User: How does a nanobody grip a helical surface where hydrophobic side chains lie among acidic and basic ones? The target is a DUF6664 domain-containing protein from Eubacteriales.

Target sequence: MAKDLSFSTFLDEYDTDFFDYLSKTSTACHSETRYKELTEKIKTLYEQYPNVRKVLDVDRPCELSAEECTALSEVLKCKNEIANLELKEVYFKGCIDCVSYLKKLSIL

Starting nanobody: QVQLQESGGGLVQPGGSLRLSCAASGFPIEDSTMSWVRQAPGEGREWVSDIGPVLGSKYYADSVKGRFTIARDNVKNTLYLLMDSLKSDDTAVYYCARRVELYSLGESRTYWGQGTQVTVSS

Backbone model:
């Protein structure tokens, strides 16, 4: 490992700032059309099925009907797809950071 | 550093109105879900309202729906709660909260302000 490296990556912030690093990195996906579609779908499902929101986001236990359980499944599918959009941004940030790191080491 | 500073609380008569403000620093307010949560004396915290990131989807507890309005000003980086038709049951400390969710980690963090007292009494 090269001496005197001053380079900030998510590894340098892992213990304290890992969540913050990732949240800042992933905000780029918030402007994507698909992200907006998914968040609007969740909004619509929460408006139609408020108990689903209470269980998932307000952390209040309640009984759900079969129809509400179907809506819960759809919300979870939307949230999972949003997670994939976030991961895509994190992946590309890692690629960019790697280029900068290799340049500092004079490999590139 | 994330900081949330509430203001605008006070004493009002039933049927009155108040506007609570929460000045945010350290992050753009539109990047996170922002919330109002209240706590009456001797009770647990009660969720009041959310405004979501970017699109600003608004949600309200049944107990305040139609009477309270959540809003944000992205230029001033400030969250608002406009309270109308106040009742004695609305007496509580009102907290501003920022909820940051990372779906990829299945994790969230909540950052709290210090609270502002709202008292509704005749």
């Amino acid at each position: 490992m090269a001496k005197d490296l001053s380079f900030s990556t998510f590894l340098d912030e892992y213990d304290t700032d890992f969540f913050d690093y990732l949240s800042k990195t992933s905000t780029a996906c918030h402007s994507e059309t698909r992200y907006k579609e998914l968040t609007e779908k969740i909004k619509t499902l929460y408006e139609q099925y408020p108990n689903v929101r209470k269980v998932l986001d307000v952390d209040r236990p309640c009984e759900l009907s079969a129809e509400e359980c179907t809506a819960l499944s759809e919300v979870l599918k939307c949230k999972n797809e949003i997670a994939n959009l976030e991961l895509k941004e994190v992946y590309f940030k890692g690629c960019i950071d790697c280029v900068s790191y290799l340049k500092k080491l004079s490999i590139l | 550093q994330v900081q949330l500073q509430e203001s605008g609380g006070g004493l009002v008569q039933p049927g009155g109105s108040l506007r609570l403000s929460c000045a945010a620093s350290g992050f753009p307010i539109e990047d996170s879900t922002m919330s109002w949560v209240r706590q009456a004396p001797g009770e647990g915290r009660e969720w009041v309202s959310d405004i979501g990131p970017v699109l600003g989807s608004k949600y309200y507890a049944d107990s305040v729906k139609g009477r309270f309005t959540i809003a944000r000003d992205n230029v001033k980086n400030t969250l608002y709660l406009l309270m109308d038709s106040l009742k004695s049951d609305d007496t509580a400390v009102y907290y501003c909260a920022r909820r940051v969710e990372l779906y990829s980690l299945g994790e969230s963090r909540t950052y709290w302000g210090q609270g502002t007292q709202v008292t509704v009494s005749s």

Reply: It has to cover nonpolar surface without stranding charged groups away from water or a partner. Nothing here is measured in a lab: the structures are computed, and each effect is judged from a model's assessment of the interface. Numbering runs sequentially along each chain rather than following an antibody scheme. Each design is compared with the baseline, the best sequence so far.

User: What does Y111F do in CDR3?

Reply: It leaves predicted binding about the same, so the baseline stays. The binder's Tyr111 hydrogen-bonds to target Asp20, whereas phenylalanine lacks the hydroxyl and finds no lasting partner. That bond appears dispensable here.

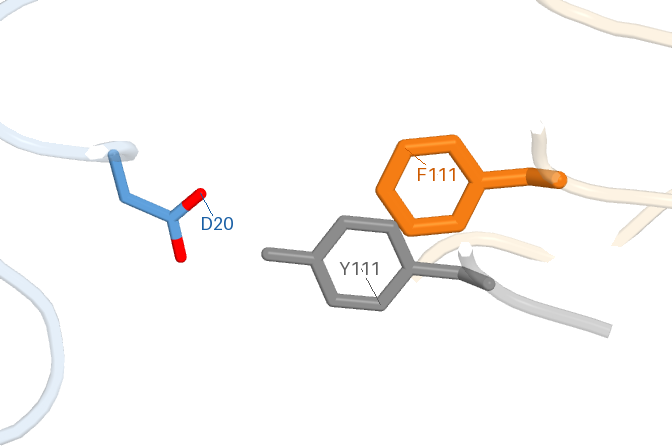
Y111F is shown near target Asp20, with the old side chain in gray, the new one in orange and the target in blue. Here and below, any dashes link polar atoms that lie close in one sampled model; a bond that most other predictions lack is treated as absent in the text.

User: And Y59T+Y103H?

Reply: Predicted binding hardly changes, and neither substitution is kept. In CDR2, Thr59 still touches target Lys43 but no longer reaches Arg53. In CDR3, His103 preserves the tyrosine's contacts with target Lys79, Ile82, Ala83 and Glu86, adding a hydrogen bond to that glutamate. Gains and losses may offset each other.

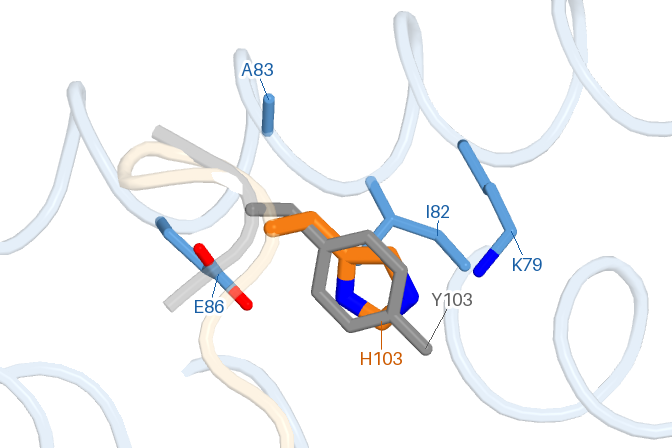
Y103H is shown with target Lys79, Ile82, Ala83 and Glu86.

User: What about Y103N alone?

Reply: It is predicted to diminish binding sharply and is dropped. Asparagine may be too small and polar to replace the tyrosine against target Ile82 and Ala83. However, this design cannot be placed reliably on the target, so its new contacts are unknown.

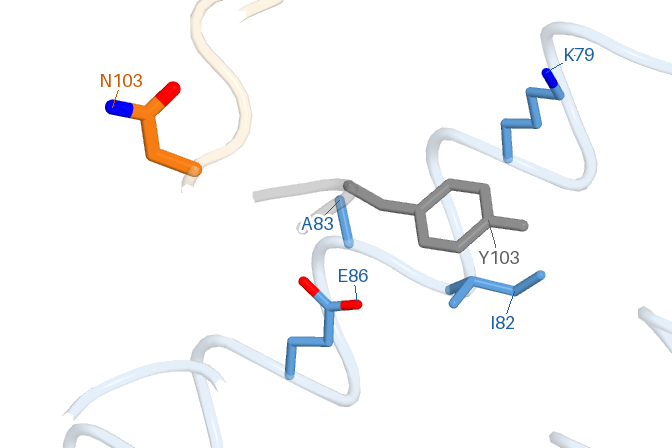
Y103N is overlaid on the earlier pose beside target Lys79, Ile82, Ala83 and Glu86.

User: What happens with D50E in CDR2?

Reply: Binding is predicted to stay level, and the baseline stands. The binder's Asp50 forms a salt bridge with target Arg53, which the longer glutamate fails to maintain. That charge pair seems to contribute little on its own.

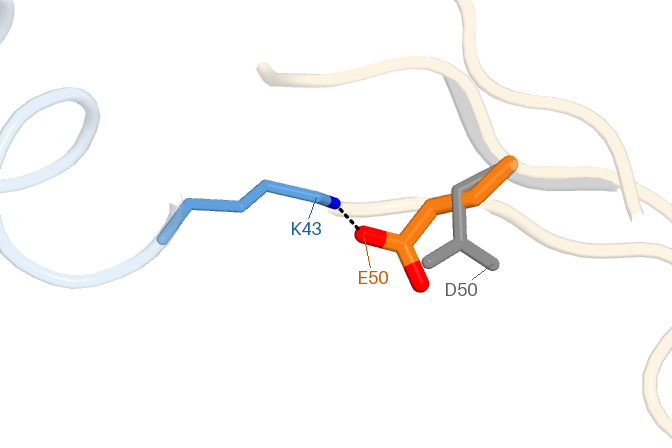
D50E is shown near target Lys43, with the old binder overlaid on the new pose.

User: How does S104W fare in CDR3?

Reply: It is predicted to boost binding and becomes the baseline. Serine touches target Ala83 and Leu87 and hydrogen-bonds to Glu86. Tryptophan retains that packing and the backbone bond to Glu86, extends to target Leu22 and Val90, and hydrogen-bonds to Ser26. Its large ring probably covers a hydrophobic patch between helices that serine leaves partly bare. Elsewhere, binder Asp31, Val54 and Leu55 gain contacts with target Thr27, Tyr35 and Thr39, respectively.

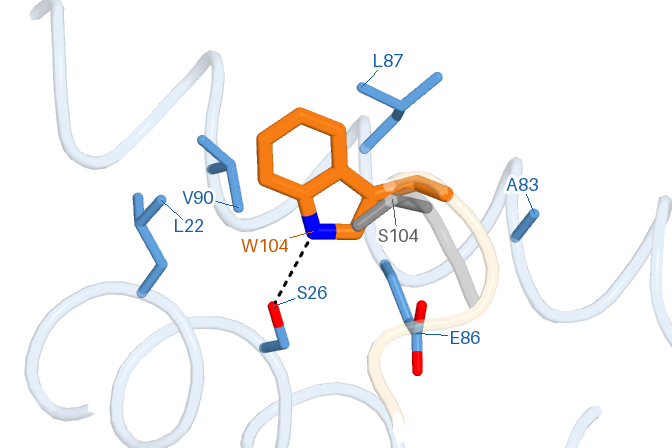
S104W is shown among target Leu22, Ser26, Ala83, Glu86, Leu87 and Val90.

User: What does D50Q+Y111H do?

Reply: This pair is predicted to diminish binding and is set aside. Neutral Gln50 gives up the salt bridge to target Arg53, and His111 only grazes target Asp20. Binder Trp104 also loses its bond to target Ser26. The bonds from positions 50 and 111 look expendable separately in the starting design, so the cost may come from accumulated losses.

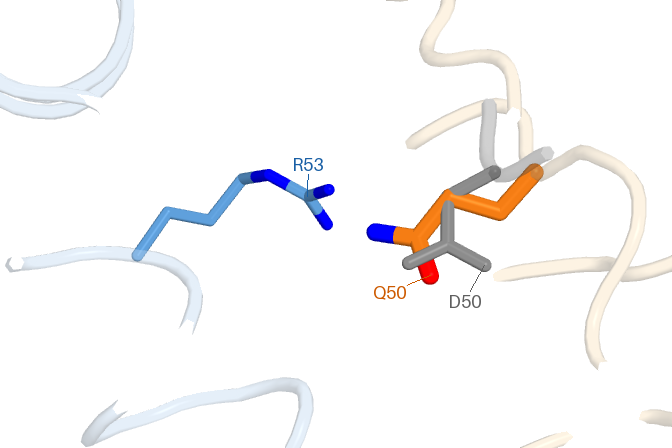
D50Q is shown beside target Arg53.

User: And P53F+V54S in CDR2?

Reply: They are predicted to diminish binding greatly, so the baseline holds. Phe53 rests against target Tyr35 and Thr39, making more contact than proline does. Ser54, however, loses valine's hold on target His30, Tyr35 and Lys36, and neighboring binder Leu55 leaves target Thr39. Losing valine's nonpolar surface could matter, as could losing proline's restraint on the loop.

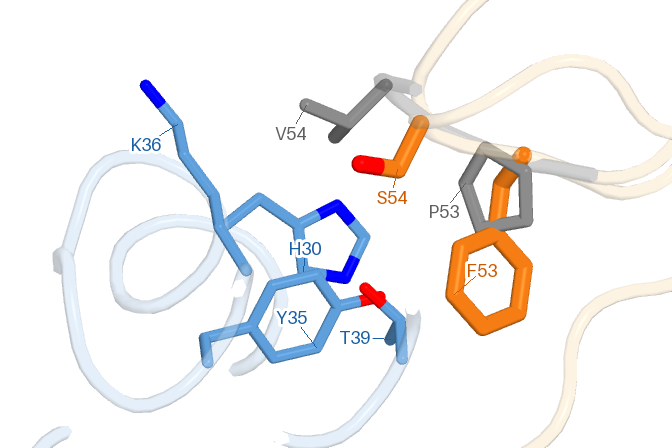
P53F+V54S is shown with target His30, Tyr35, Lys36 and Thr39.

User: What about V54E+L55W?

Reply: This design is predicted to diminish binding and is not kept. Binder Val54 and Leu55 together cover target His30, Tyr35, Lys36, Thr39 and Glu40, while neither replacement settles against the target. Added charge, added bulk or both may keep the loop from seating.

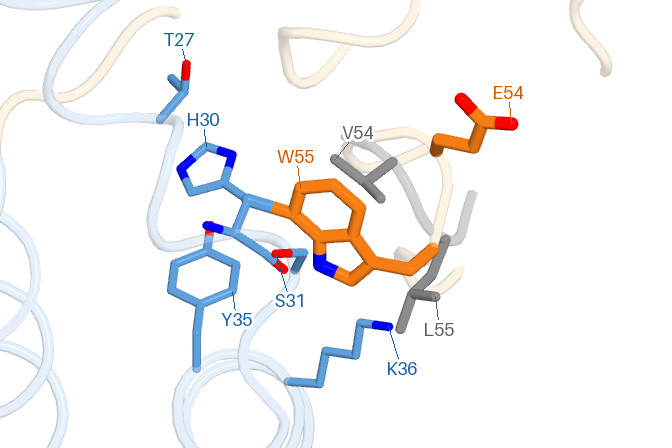
V54E+L55W is shown near target His30, Tyr35 and Lys36, with the old binder overlaid on the new pose.

User: What comes of G52R+W104F?

Reply: Together they are predicted to boost binding, and both enter the baseline. Where glycine offers no side chain, Arg52 reaches from CDR2 to form a salt bridge with target Asp57. Phe104 covers the same hydrophobic patch as tryptophan, without the bond to target Ser26. Binder Asp31 gains a hydrogen bond to target His30, while binder Asp50 loses its bridge to target Arg53. The new charge pair is a plausible contributor, but neither substitution is tested alone.

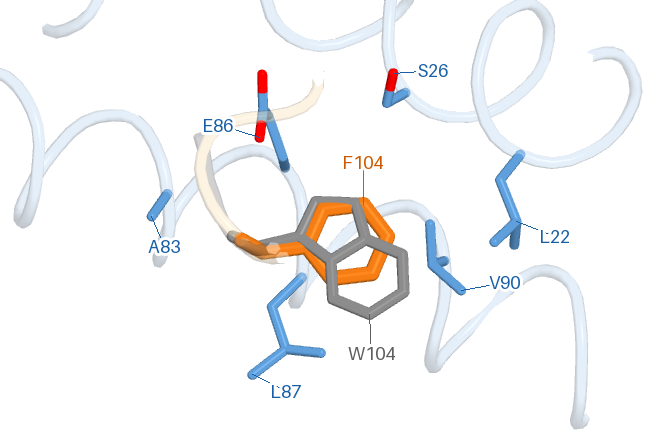
W104F is shown among target Leu22, Ser26, Ala83, Glu86, Leu87 and Val90.

User: How does Y59E+E107Y compare?

Reply: It is predicted to diminish binding markedly and is discarded. In this baseline, binder Tyr59 lies against target Tyr46 and Arg53, and glutamate holds neither despite the arginine's opposite charge. In CDR3, Tyr107 meets target Phe19 more fully than glutamate does, but binder Asp31 loses target His30. The lost packing may outweigh the gain, although the substitutions' effects cannot be separated.

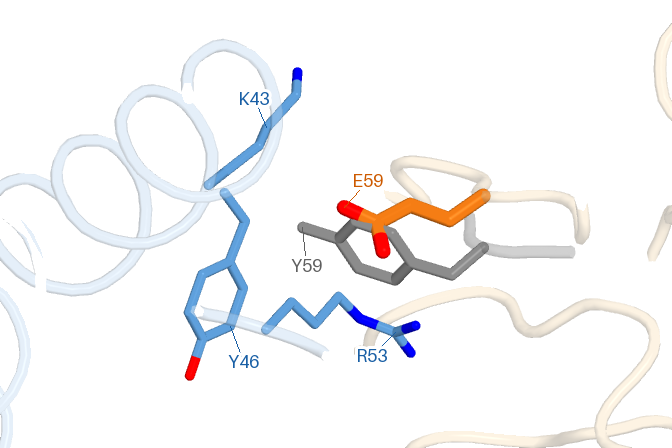
Y59E is shown with target Lys43, Tyr46 and Arg53.

User: And L102Y+Y103V in CDR3?

Reply: The pair is predicted to diminish binding, leaving the baseline in place. Tyr102 keeps leucine's contacts with target Phe19 and Leu22 but not Ser23, and Val103 loses the tyrosine's contacts around target Ala83. Next door, binder Phe104 slips off target Leu22 and Val90 and loses its backbone bond to Glu86, suggesting that the disturbance spreads along the loop.

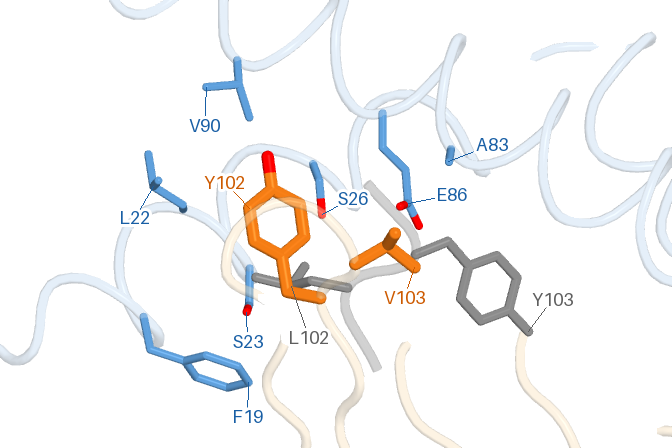
L102Y+Y103V is shown with target Phe19, Leu22, Ser23, Ala83 and Glu86.

User: What does V54Q+S57Q do in CDR2?

Reply: It is predicted to diminish binding severely and is dropped. Of valine's partners, Gln54 retains only target His30. Gln57 keeps serine's contact with target Lys43 and adds a hydrogen bond to Thr39. Binder Asp50 regains target Arg53, but binder Arg52 and Asp31 lose their bonds to target Asp57 and His30. The new polar contacts apparently do not make up for the disrupted ones.

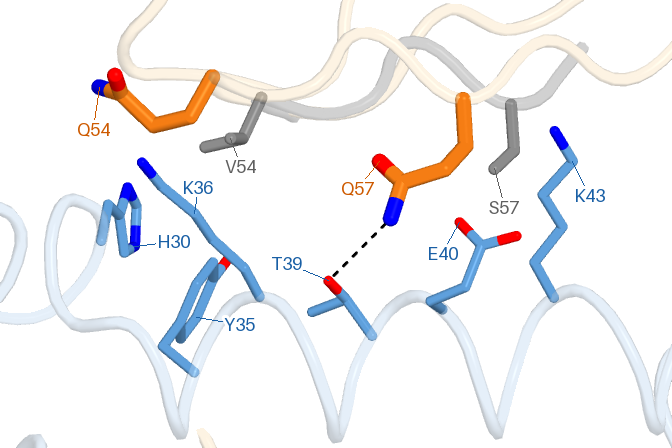
V54Q+S57Q is shown with target His30, Tyr35, Lys36, Thr39 and Lys43.

User: What about V54M alone?

Reply: Methionine is predicted to diminish binding, so valine stays. It still touches target His30 and Tyr35 but loses Lys36, and binder Asp31 again parts from target His30. Being nonpolar is evidently not enough. Since the serine, glutamate and glutamine designs also fall behind, valine's compact, branched shape may be what suits this spot.

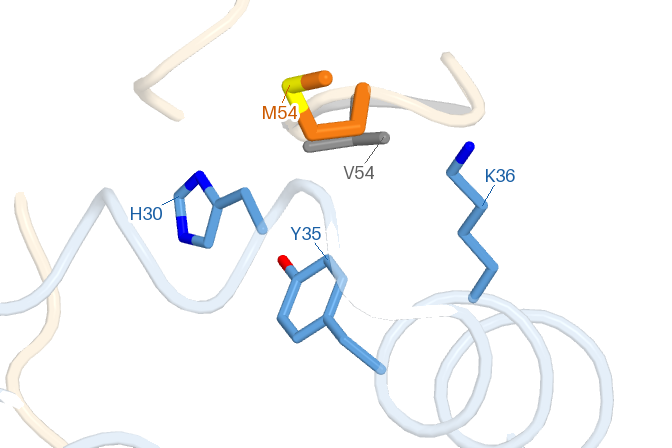
V54M is shown beside target His30, Tyr35 and Lys36.

User: How does D31S+Y59P fare?

Reply: This design is predicted to diminish binding steeply and is set aside. In CDR1, Ser31 only brushes target His30, whereas aspartate hydrogen-bonds to it and touches Thr27. Pro59 loses the tyrosine's contacts with target Tyr46 and Arg53 and could also distort the backbone. The salt bridge from binder Arg52 disappears too, and either substitution could be responsible.

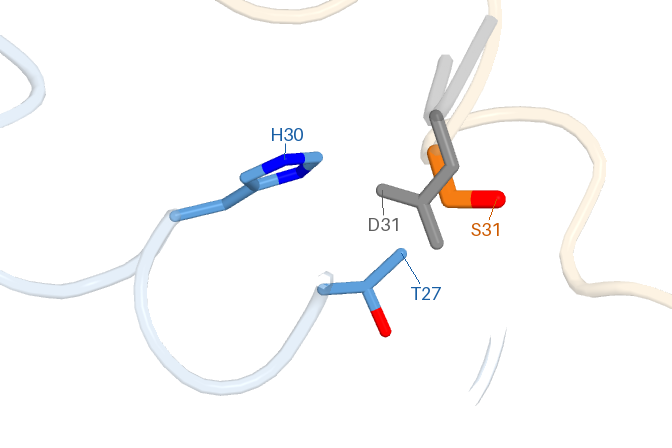
D31S is shown beside target Thr27 and His30.

User: And R99H in CDR3?

Reply: Predicted binding is essentially unchanged, and the baseline keeps arginine. Binder Arg99 only skims target Asp57 at this stage, and histidine makes no persistent contact, so there seems little to lose.

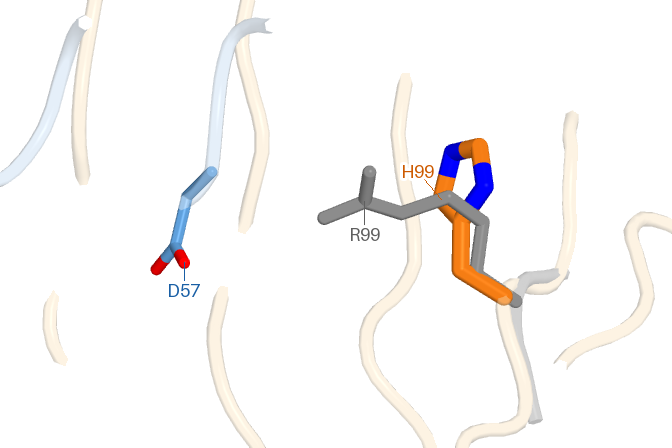
R99H is shown near target Asp57.

User: What happens with D31T+F104I?

Reply: They are predicted to diminish binding strongly, and neither is kept. Thr31 loses aspartate's hydrogen bond and scarcely reaches target His30. Ile104 holds target Glu86 and Leu87 but gives up Leu22, Ala83 and Val90. Isoleucine probably spans this patch less well than an aromatic ring, though the change at binder position 31 may share the cost.

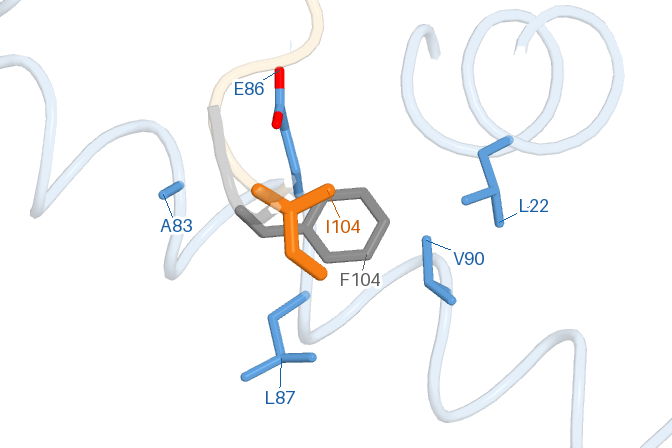
F104I is shown among target Leu22, Ala83, Glu86, Leu87 and Val90.

User: What does Y103P+E107Q do?

Reply: It is predicted to boost binding and becomes the baseline. Pro103 keeps only target Ala83 of the tyrosine's partners, while Gln107 rests on target Phe19, which glutamate hardly reaches. Binder Leu105 gains target Leu22, but binder Phe104 loses target Ala83 and its backbone bond to Glu86. These contacts do not readily explain the gain. Proline might steady the loop, and glutamine might ease repulsion from target Asp17 and Asp20, but neither effect is isolated.

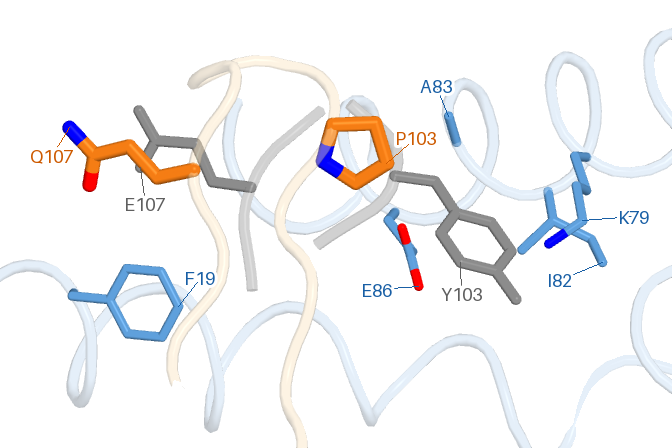
Y103P+E107Q is shown with target Phe19, Lys79, Ile82, Ala83 and Glu86.

User: Which design is best overall?

Reply: The one carrying G52R+Y103P+S104F+E107Q. It is predicted to bind far better than the starting nanobody, and its interface is modelled with confidence.

Final sequence: QVQLQESGGGLVQPGGSLRLSCAASGFPIEDSTMSWVRQAPGEGREWVSDIRPVLGSKYYADSVKGRFTIARDNVKNTLYLLMDSLKSDDTAVYYCARRVELPFLGQSRTYWGQGTQVTVSS

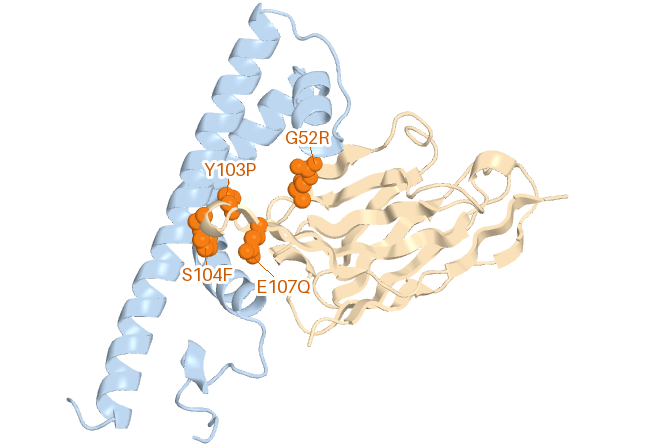
The final complex shows the target in pale blue and the binder in pale orange, with side chains that differ from the start as orange spheres.

User: So what does this target want from a binder?

Reply: The predictions favor an aromatic residue at binder position 104, against the hydrophobic patch around target Leu87 and Val90. S104W is the only gain traced to a single substitution. Nearby, binder Val100, Leu102 and Leu105 provide nonpolar cover for target Phe19 and Leu22, and Pro103 and neutral Gln107 are favored as a pair.

In CDR2, they favor compact Val54 against target His30 and Tyr35, and positive Arg52 opposite target Asp57. Aromatic Tyr59 on target Tyr46 and Arg53 also looks worth keeping, as does CDR1's Asp31 with its hydrogen bond to target His30. The evidence for binder positions 31, 52 and 59 comes only from paired substitutions.

The predictions argue against asparagine at binder position 103 and longer or polar side chains at 54. Less directly, they disfavor glutamate or proline at 59 and isoleucine at 104. Individual polar contacts from positions 50 and 111 appear negotiable, and an extra hydrogen bond is no assurance of better predicted binding.